User: The target is the co-chaperonin GroES: MAQLMSVARRLKPLLDRVLVEKAVTPTVSAGGILLPETTTKVNSGVVVATGPGSKTKDGTLIPCDVKNGDTVLLPEYGGTPVKLEGHEGKEFLLYRNDDILGVLED
The starting nanobody is: EVQLVESGGGLVQPGGSLTLSCAASGFTFRVTIMAWYRQAPGKKRELVAGVDISGGMYYMDSVKGRFTISRDNAKNSVYLQMNSLRAEDTAVYYCAAIPFMSDDPAYWGQGTLVTVSS

Backbone model:
């Protein structure tokens, strides 16, 4: 079934890959206090798509631990940048399920 | 506990206007595609308009130029401005939430009735 919007390129993550929209991170307060670039800024984002999961040796599907809409804590490194046509103002990264550090719950 | 709550339906004369609203909760609104569907008696539910996470908009041909969809991420709300209403626009209108990169709605509202009659 066609998607509502005409999206020239759709990404459906494979296996246990998770597409995340990275949160906008303040790097400078409005008052000019620059946080050190050592920068243990909190890496978080929102899950926007997941793959079906990985399979065991026996063929059992192990789904991803996260779902669309989850706010997740991300590692400082890693993630494959993804550019999606029509969404150039957003930063998307692709992670493996095992690389995601946790789900932030309200 | 996903909720989509439509409002703004009612009786209106041909040529009139209505604004439908849909208040959403229980999911992350800003990363979700929002859409309006409608269903007239005895007919299949059909997609009327949609708005994606970056503001891209879709309209069915029969409503282009008359209807305007919009979203307000701060209020978790989506709206349908319906102008120049016609009798064939009479239907129950449903708010729907579609996960990003998905083809189908995951959540539906209860619907709001729009009747266009003299």
């Amino acid at each position: 079934m066609a998607q509502l919007m005409s999206v020239a390129r759709r990404l459906k993550p494979l296996l246990d890959r998770v597409l995340v929209e990275k949160a906008v991170t303040p790097t400078v307060s409005a008052g000019g206090i620059l946080l050190p670039e050592t920068t243990t800024k909190v890496n978080s984002g929102v899950v926007v798509a997941t793959g079906p999961g990985s399979k065991t040796k026996d063929g059992t599907l192990i789904p991803c631990d996260v779902k669309n809409g989850d706010t997740v804590l991300l590692p400082e490194y890693g993630g494959t940048p993804v550019k999606l046509e029509g969404h150039e103002g957003k930063e998307f990264l692709l992670y493996r399920n095992d690389d995601i550090l946790g789900v932030l719950e309200d | 506990e996903v909720q989509l709550v439509e409002s703004g339906g009612g009786l209106v004369q041909p040529g009139g206007s209505l604004t439908l609203s849909c208040a959403a909760s229980g999911f992350t609104f800003r990363v979700t595609i929002m859409a309006w569907y409608r269903q007239a008696p005895g007919k299949k539910r059909e997609l009327v308009a949609g708005v994606d996470i970056s503001g891209g908009m879709y309209y069915m041909d029969s409503v282009k130029g008359r209807f305007t969809i919009s979203r307000d991420n701060a209020k978790n709300s989506v709206y349908l401005q319906m102008n120049s209403l016609r009798a064939e626009d009479t239907a129950v209108y449903y708010c729907a939430a579609i996960p990003f990169m998905s083809d189908d709605p995951a959540y539906w509202g209860q619907g709001t009735l729009v009747t266009v009659s003299s």
How does it sit?

Expert: All structures and outcomes here are computed, and none comes from an assay. Numbering runs sequentially along each chain. In the binder's CDR3, F100 rests against target V48, L84, H87 and F92, while D103 forms salt bridges with target R10 and K12. CDR1 meets target V46, V48 and G69, CDR2 reaches H87 and K90, and both touch the target's N-terminal segment.

User: Is binder edit D103→S stronger, weaker or no change?

Expert: Weaker, as predicted against the template, meaning the best design so far. Serine cannot keep the salt bridges to target R10 and K12, which may be why no reliable pose emerges.

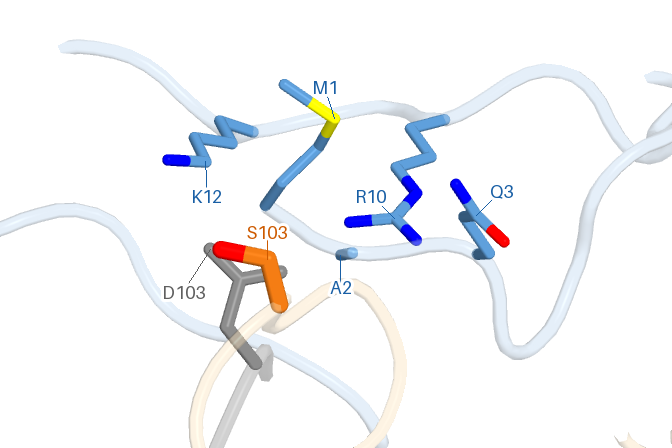
D103→S near target R10 and K12, with the old side chain gray, the new one orange and target residues blue. Only one of the repeated predictions is pictured each time, with dashes for its possible hydrogen bonds; the text goes by what most predictions agree on, which may be fewer bonds.

User: How does D104→H stack up against the template?

Expert: Behind it in predicted binding. The aspartate only grazes target M1 and the new pose is uncertain, so contacts don't explain the loss.

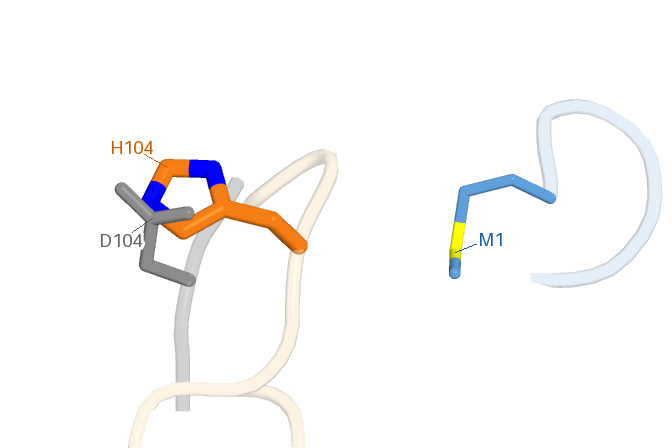
D104→H beside target M1.

User: Does F100→Y strengthen or weaken binding?

Expert: It is predicted to weaken it, leaving no dependable pose. The largely nonpolar patch around target V48, L84 and F92 may accommodate an added hydroxyl poorly.

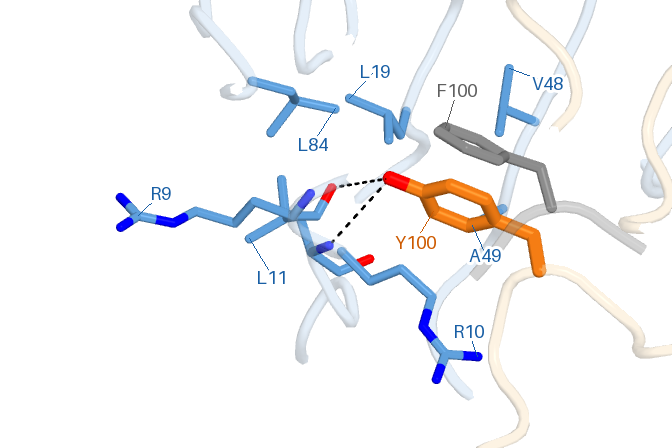
F100→Y near target L19, V48 and L84.

User: Is Y58→M likely to hurt the interaction?

Expert: No, predicted binding stays about the same. Tyrosine lies against target L4, and methionine keeps that nonpolar contact while also reaching M5.

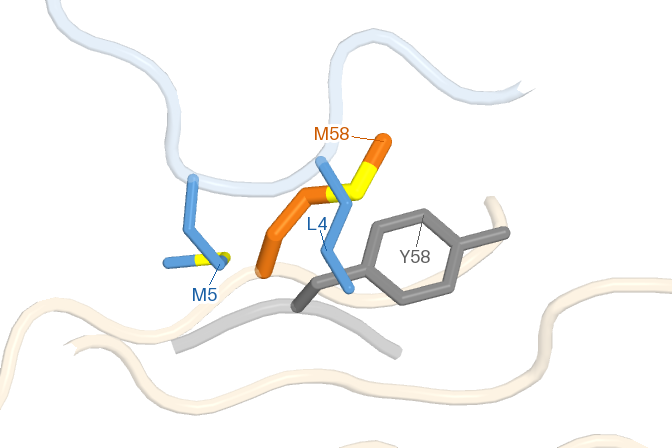
Y58→M beside target L4 and M5.

User: Do S54→T and M57→V together make the association less stable?

Expert: Yes, far less in the prediction, with no trustworthy pose. Binder S54 hydrogen-bonds to target H87, whereas binder M57 has no steady partner. Threonine's extra methyl might crowd that bond, but neither edit is isolated.

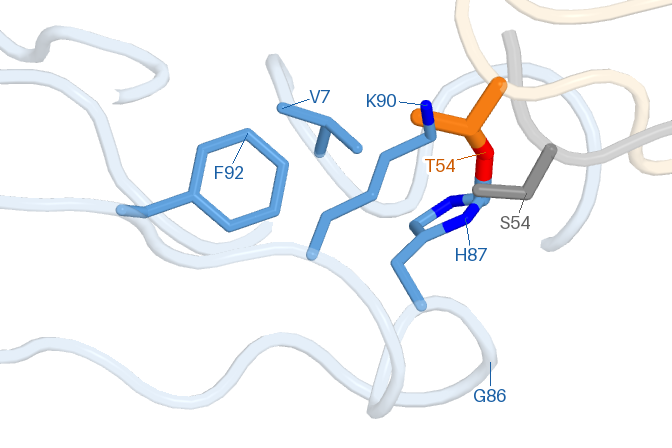
S54→T near target G86, H87 and K90.

User: I33→L with F100→L: stronger, weaker or no change?

Expert: Weaker by prediction, and the placement is unsure. Leucine could alter binder position 33's fit against target M5, or cover the target's V48 patch less fully than a ring does.

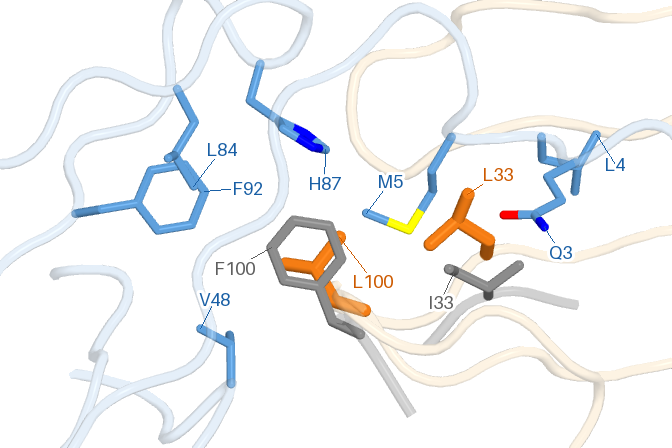
F100→L and I33→L with target M5, V48 and L84.

User: How does Y58→F with F100→R compare?

Expert: Far behind in predicted binding, without a settled pose. Phenylalanine retains the ring that meets target L4, so the likelier cause is arginine bringing charge to the target's nonpolar V48 and L84.

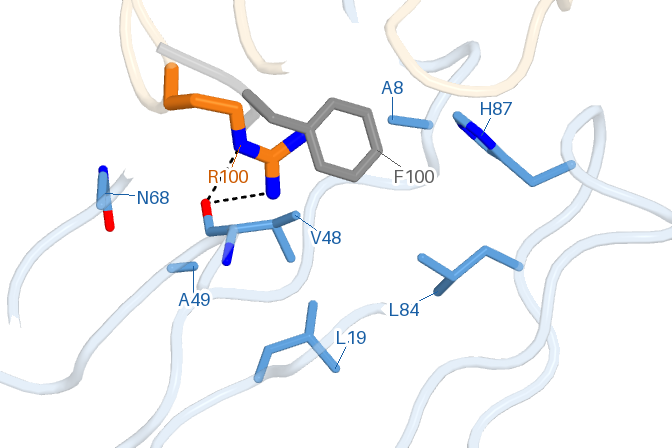
F100→R near target V48, L84 and H87.

User: Does T28→Y with D103→W strengthen or weaken binding?

Expert: The pair is predicted to weaken it, and the pose is unclear. It removes both the threonine that hydrogen-bonds to target G69's backbone and the charge facing target R10 and K12. Either could matter.

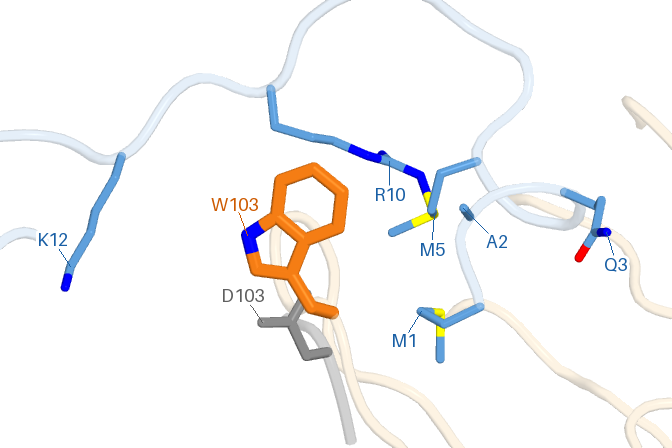
D103→W near target M1, R10 and K12.

User: Is Y58→I likely to hurt?

Expert: No, expected binding is about level. Like methionine, isoleucine keeps target L4 and adds M5, suggesting this contact needs no aromatic ring.

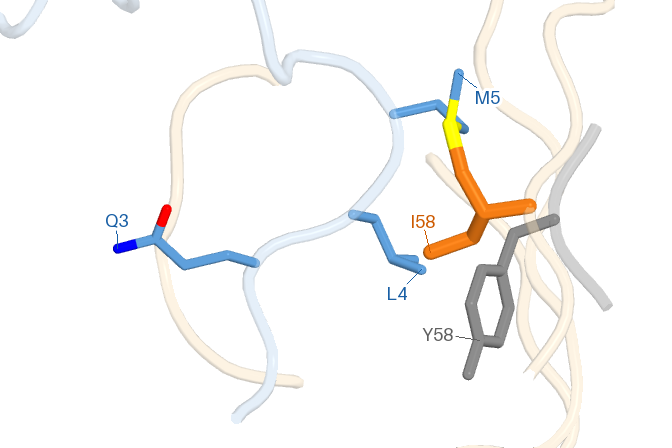
Y58→I beside target L4 and M5.

User: Does I98→L destabilize the association?

Expert: No, computed stability is similar. A glancing touch on target L4 becomes fuller, and binder R30 leaves the like-charged target K90. Perhaps offsetting this, binder M101 loses target A49 and binder D103 loses its bridge to K12.

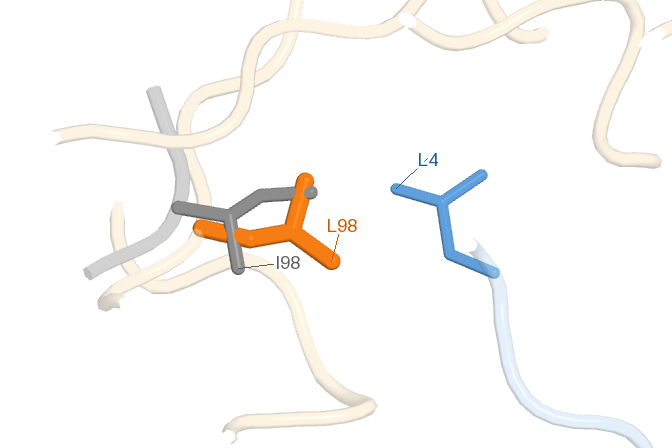
I98→L beside target L4.

User: Which is I53→L with Y58→E: stronger, weaker or no change?

Expert: No real change is predicted. Leucine keeps target K90 and adds H87, while glutamate keeps target L4 and adds M5, presumably through its carbon stem. The starting design remains the template.

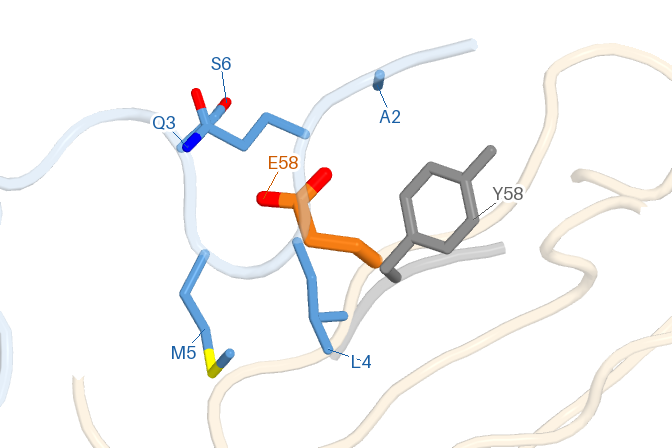
Y58→E near target L4 and M5.

User: How does G56→N stack up?

Expert: Far ahead in predicted binding, and it becomes the template. Glycine only brushes target M5, whereas asparagine hydrogen-bonds to target G86's backbone. That plausibly anchors CDR2 next to the existing bond with target H87.

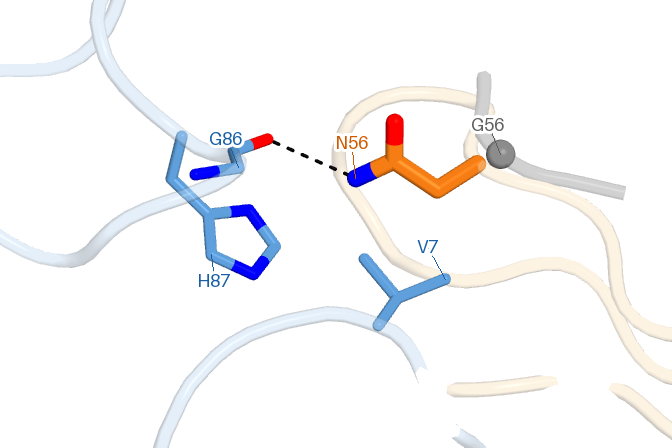
G56→N near target V7, G86 and H87.

User: Does I53→N strengthen or weaken binding?

Expert: It is predicted to weaken it greatly, with no convincing pose. Isoleucine leans on target K90, probably along lysine's hydrocarbon stretch. Since leucine is tolerated in its paired design, this position seems to need nonpolar bulk.

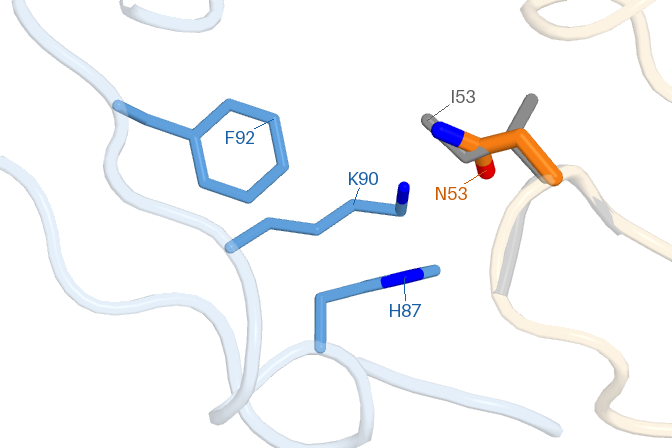
I53→N laid onto the earlier design's pose, with target H87, K90 and F92.

User: Is T28→S with F100→N likely to hurt?

Expert: Yes, predicted binding falls sharply and the pose is doubtful. Serine retains a hydroxyl that could bond to target G69, so suspicion falls on losing the ring against target V48 and L84, though the effects aren't separated.

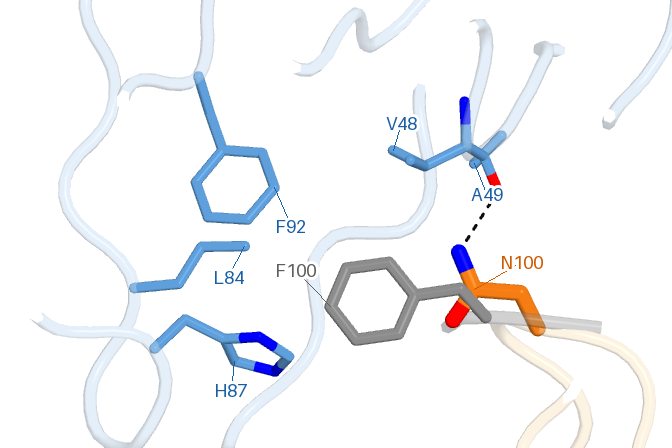
F100→N near target V48, L84 and F92.

User: Does M101→S make the association less stable?

Expert: No, it is predicted to be more stable, and the edit is carried forward. Methionine touches target R10, L11 and A49, while serine touches K12. Binder F100 trades target F92 for R10 and L19, so a smaller neighbor may let the ring settle differently. The gain comes despite binder T28 losing its hydrogen bond.

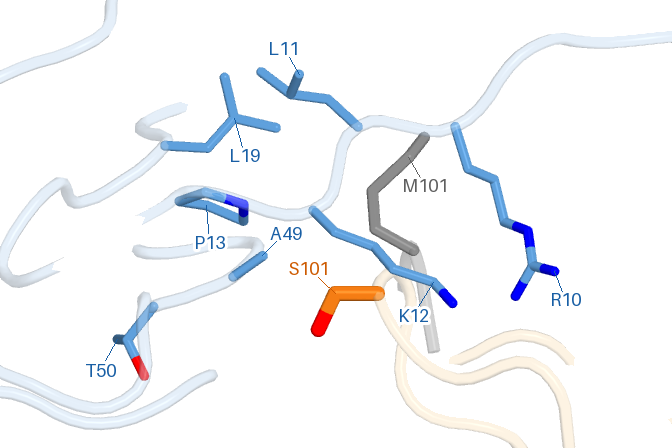
M101→S near target R10, L11, K12 and A49.

User: T32→Y with S101→E: stronger, weaker or no change?

Expert: Stronger by prediction, and both join the template. Tyrosine reaches target N68, where threonine has no steady contact. Glutamate keeps target K12, adds A49 and hydrogen-bonds to N68, and binder T28 regains its bond. The acid may suit this lysine-lined spot, but neither edit earns the credit alone.

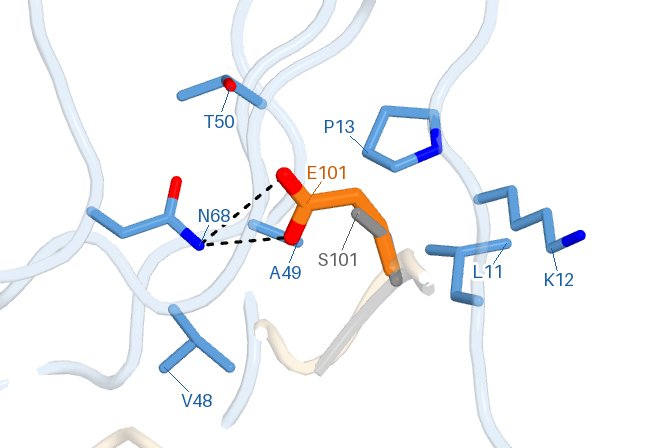
S101→E near target K12, A49 and N68.

User: Where does I53→V with S102→Q stand?

Expert: Behind the template in predicted binding. The shorter valine keeps target K90 but loses F92, and binder position 102 loses its backbone hydrogen bond to target R10. Either loss could be responsible.

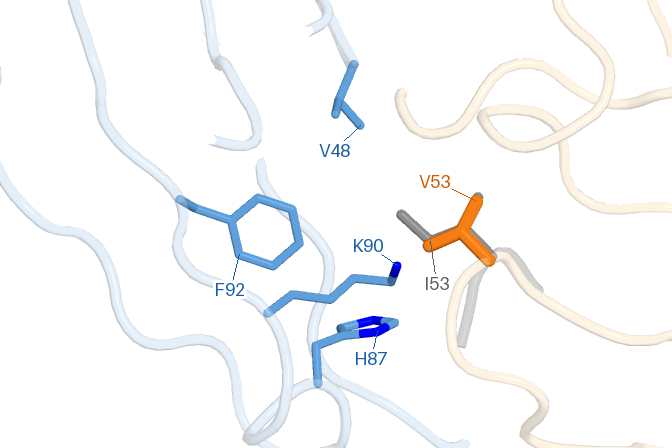
I53→V near target K90 and F92.

User: Does D52→F with S54→Y strengthen or weaken binding?

Expert: The pair is predicted to weaken it greatly. Aspartate hardly touches the target, while phenylalanine meets its L4, V7, A8 and R10. Tyrosine hydrogen-bonds to target E21 in place of serine's bond to H87, and binder I53 loses target K90 and F92. The rings seem to make their contacts by displacing more useful ones.

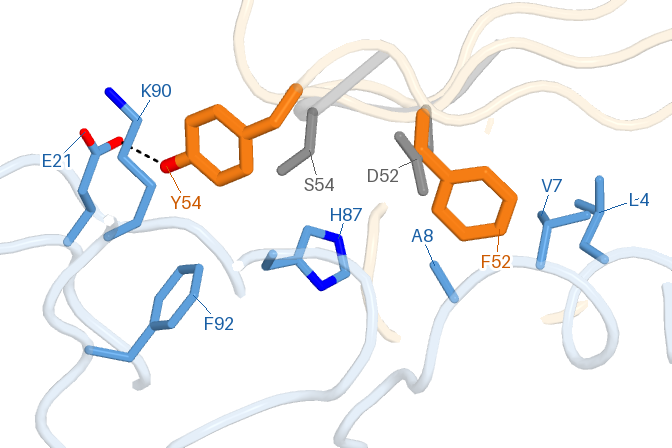
S54→Y and D52→F with target L4, E21, H87 and K90.

User: Which design is best overall?

Expert: The one carrying T32→Y, G56→N and M101→E, predicted to bind far better than the start: EVQLVESGGGLVQPGGSLTLSCAASGFTFRVYIMAWYRQAPGKKRELVAGVDISGNMYYMDSVKGRFTISRDNAKNSVYLQMNSLRAEDTAVYYCAAIPFESDDPAYWGQGTLVTVSS

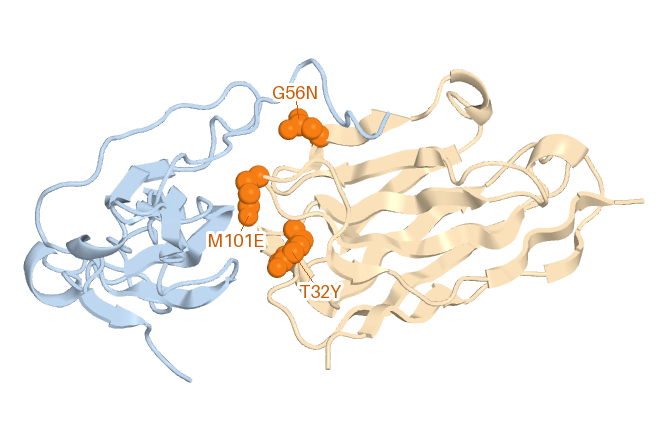
The whole final complex, with the target pale blue, the binder pale orange and side chains that differ from the start as orange spheres.

User: What does this target want from a binder?

Expert: The predictions favor phenylalanine at binder position 100 against target L19, V48 and L84, an acid at 103 facing target R10 and K12, and isoleucine or similar nonpolar bulk at 53 against target K90 and F92.

Around these, they favor hydrogen bonds from binder N56 to target G86, S54 to target H87, T28 to target G69 and the S102 backbone to target R10, with binder Y32 and E101 together at target N68. Binder position 58 tolerates varied side chains.

They disfavor polar replacements at binder 53 or 100, removing the acid at 103, histidine at 104, and paired bulky rings at 52 and 54.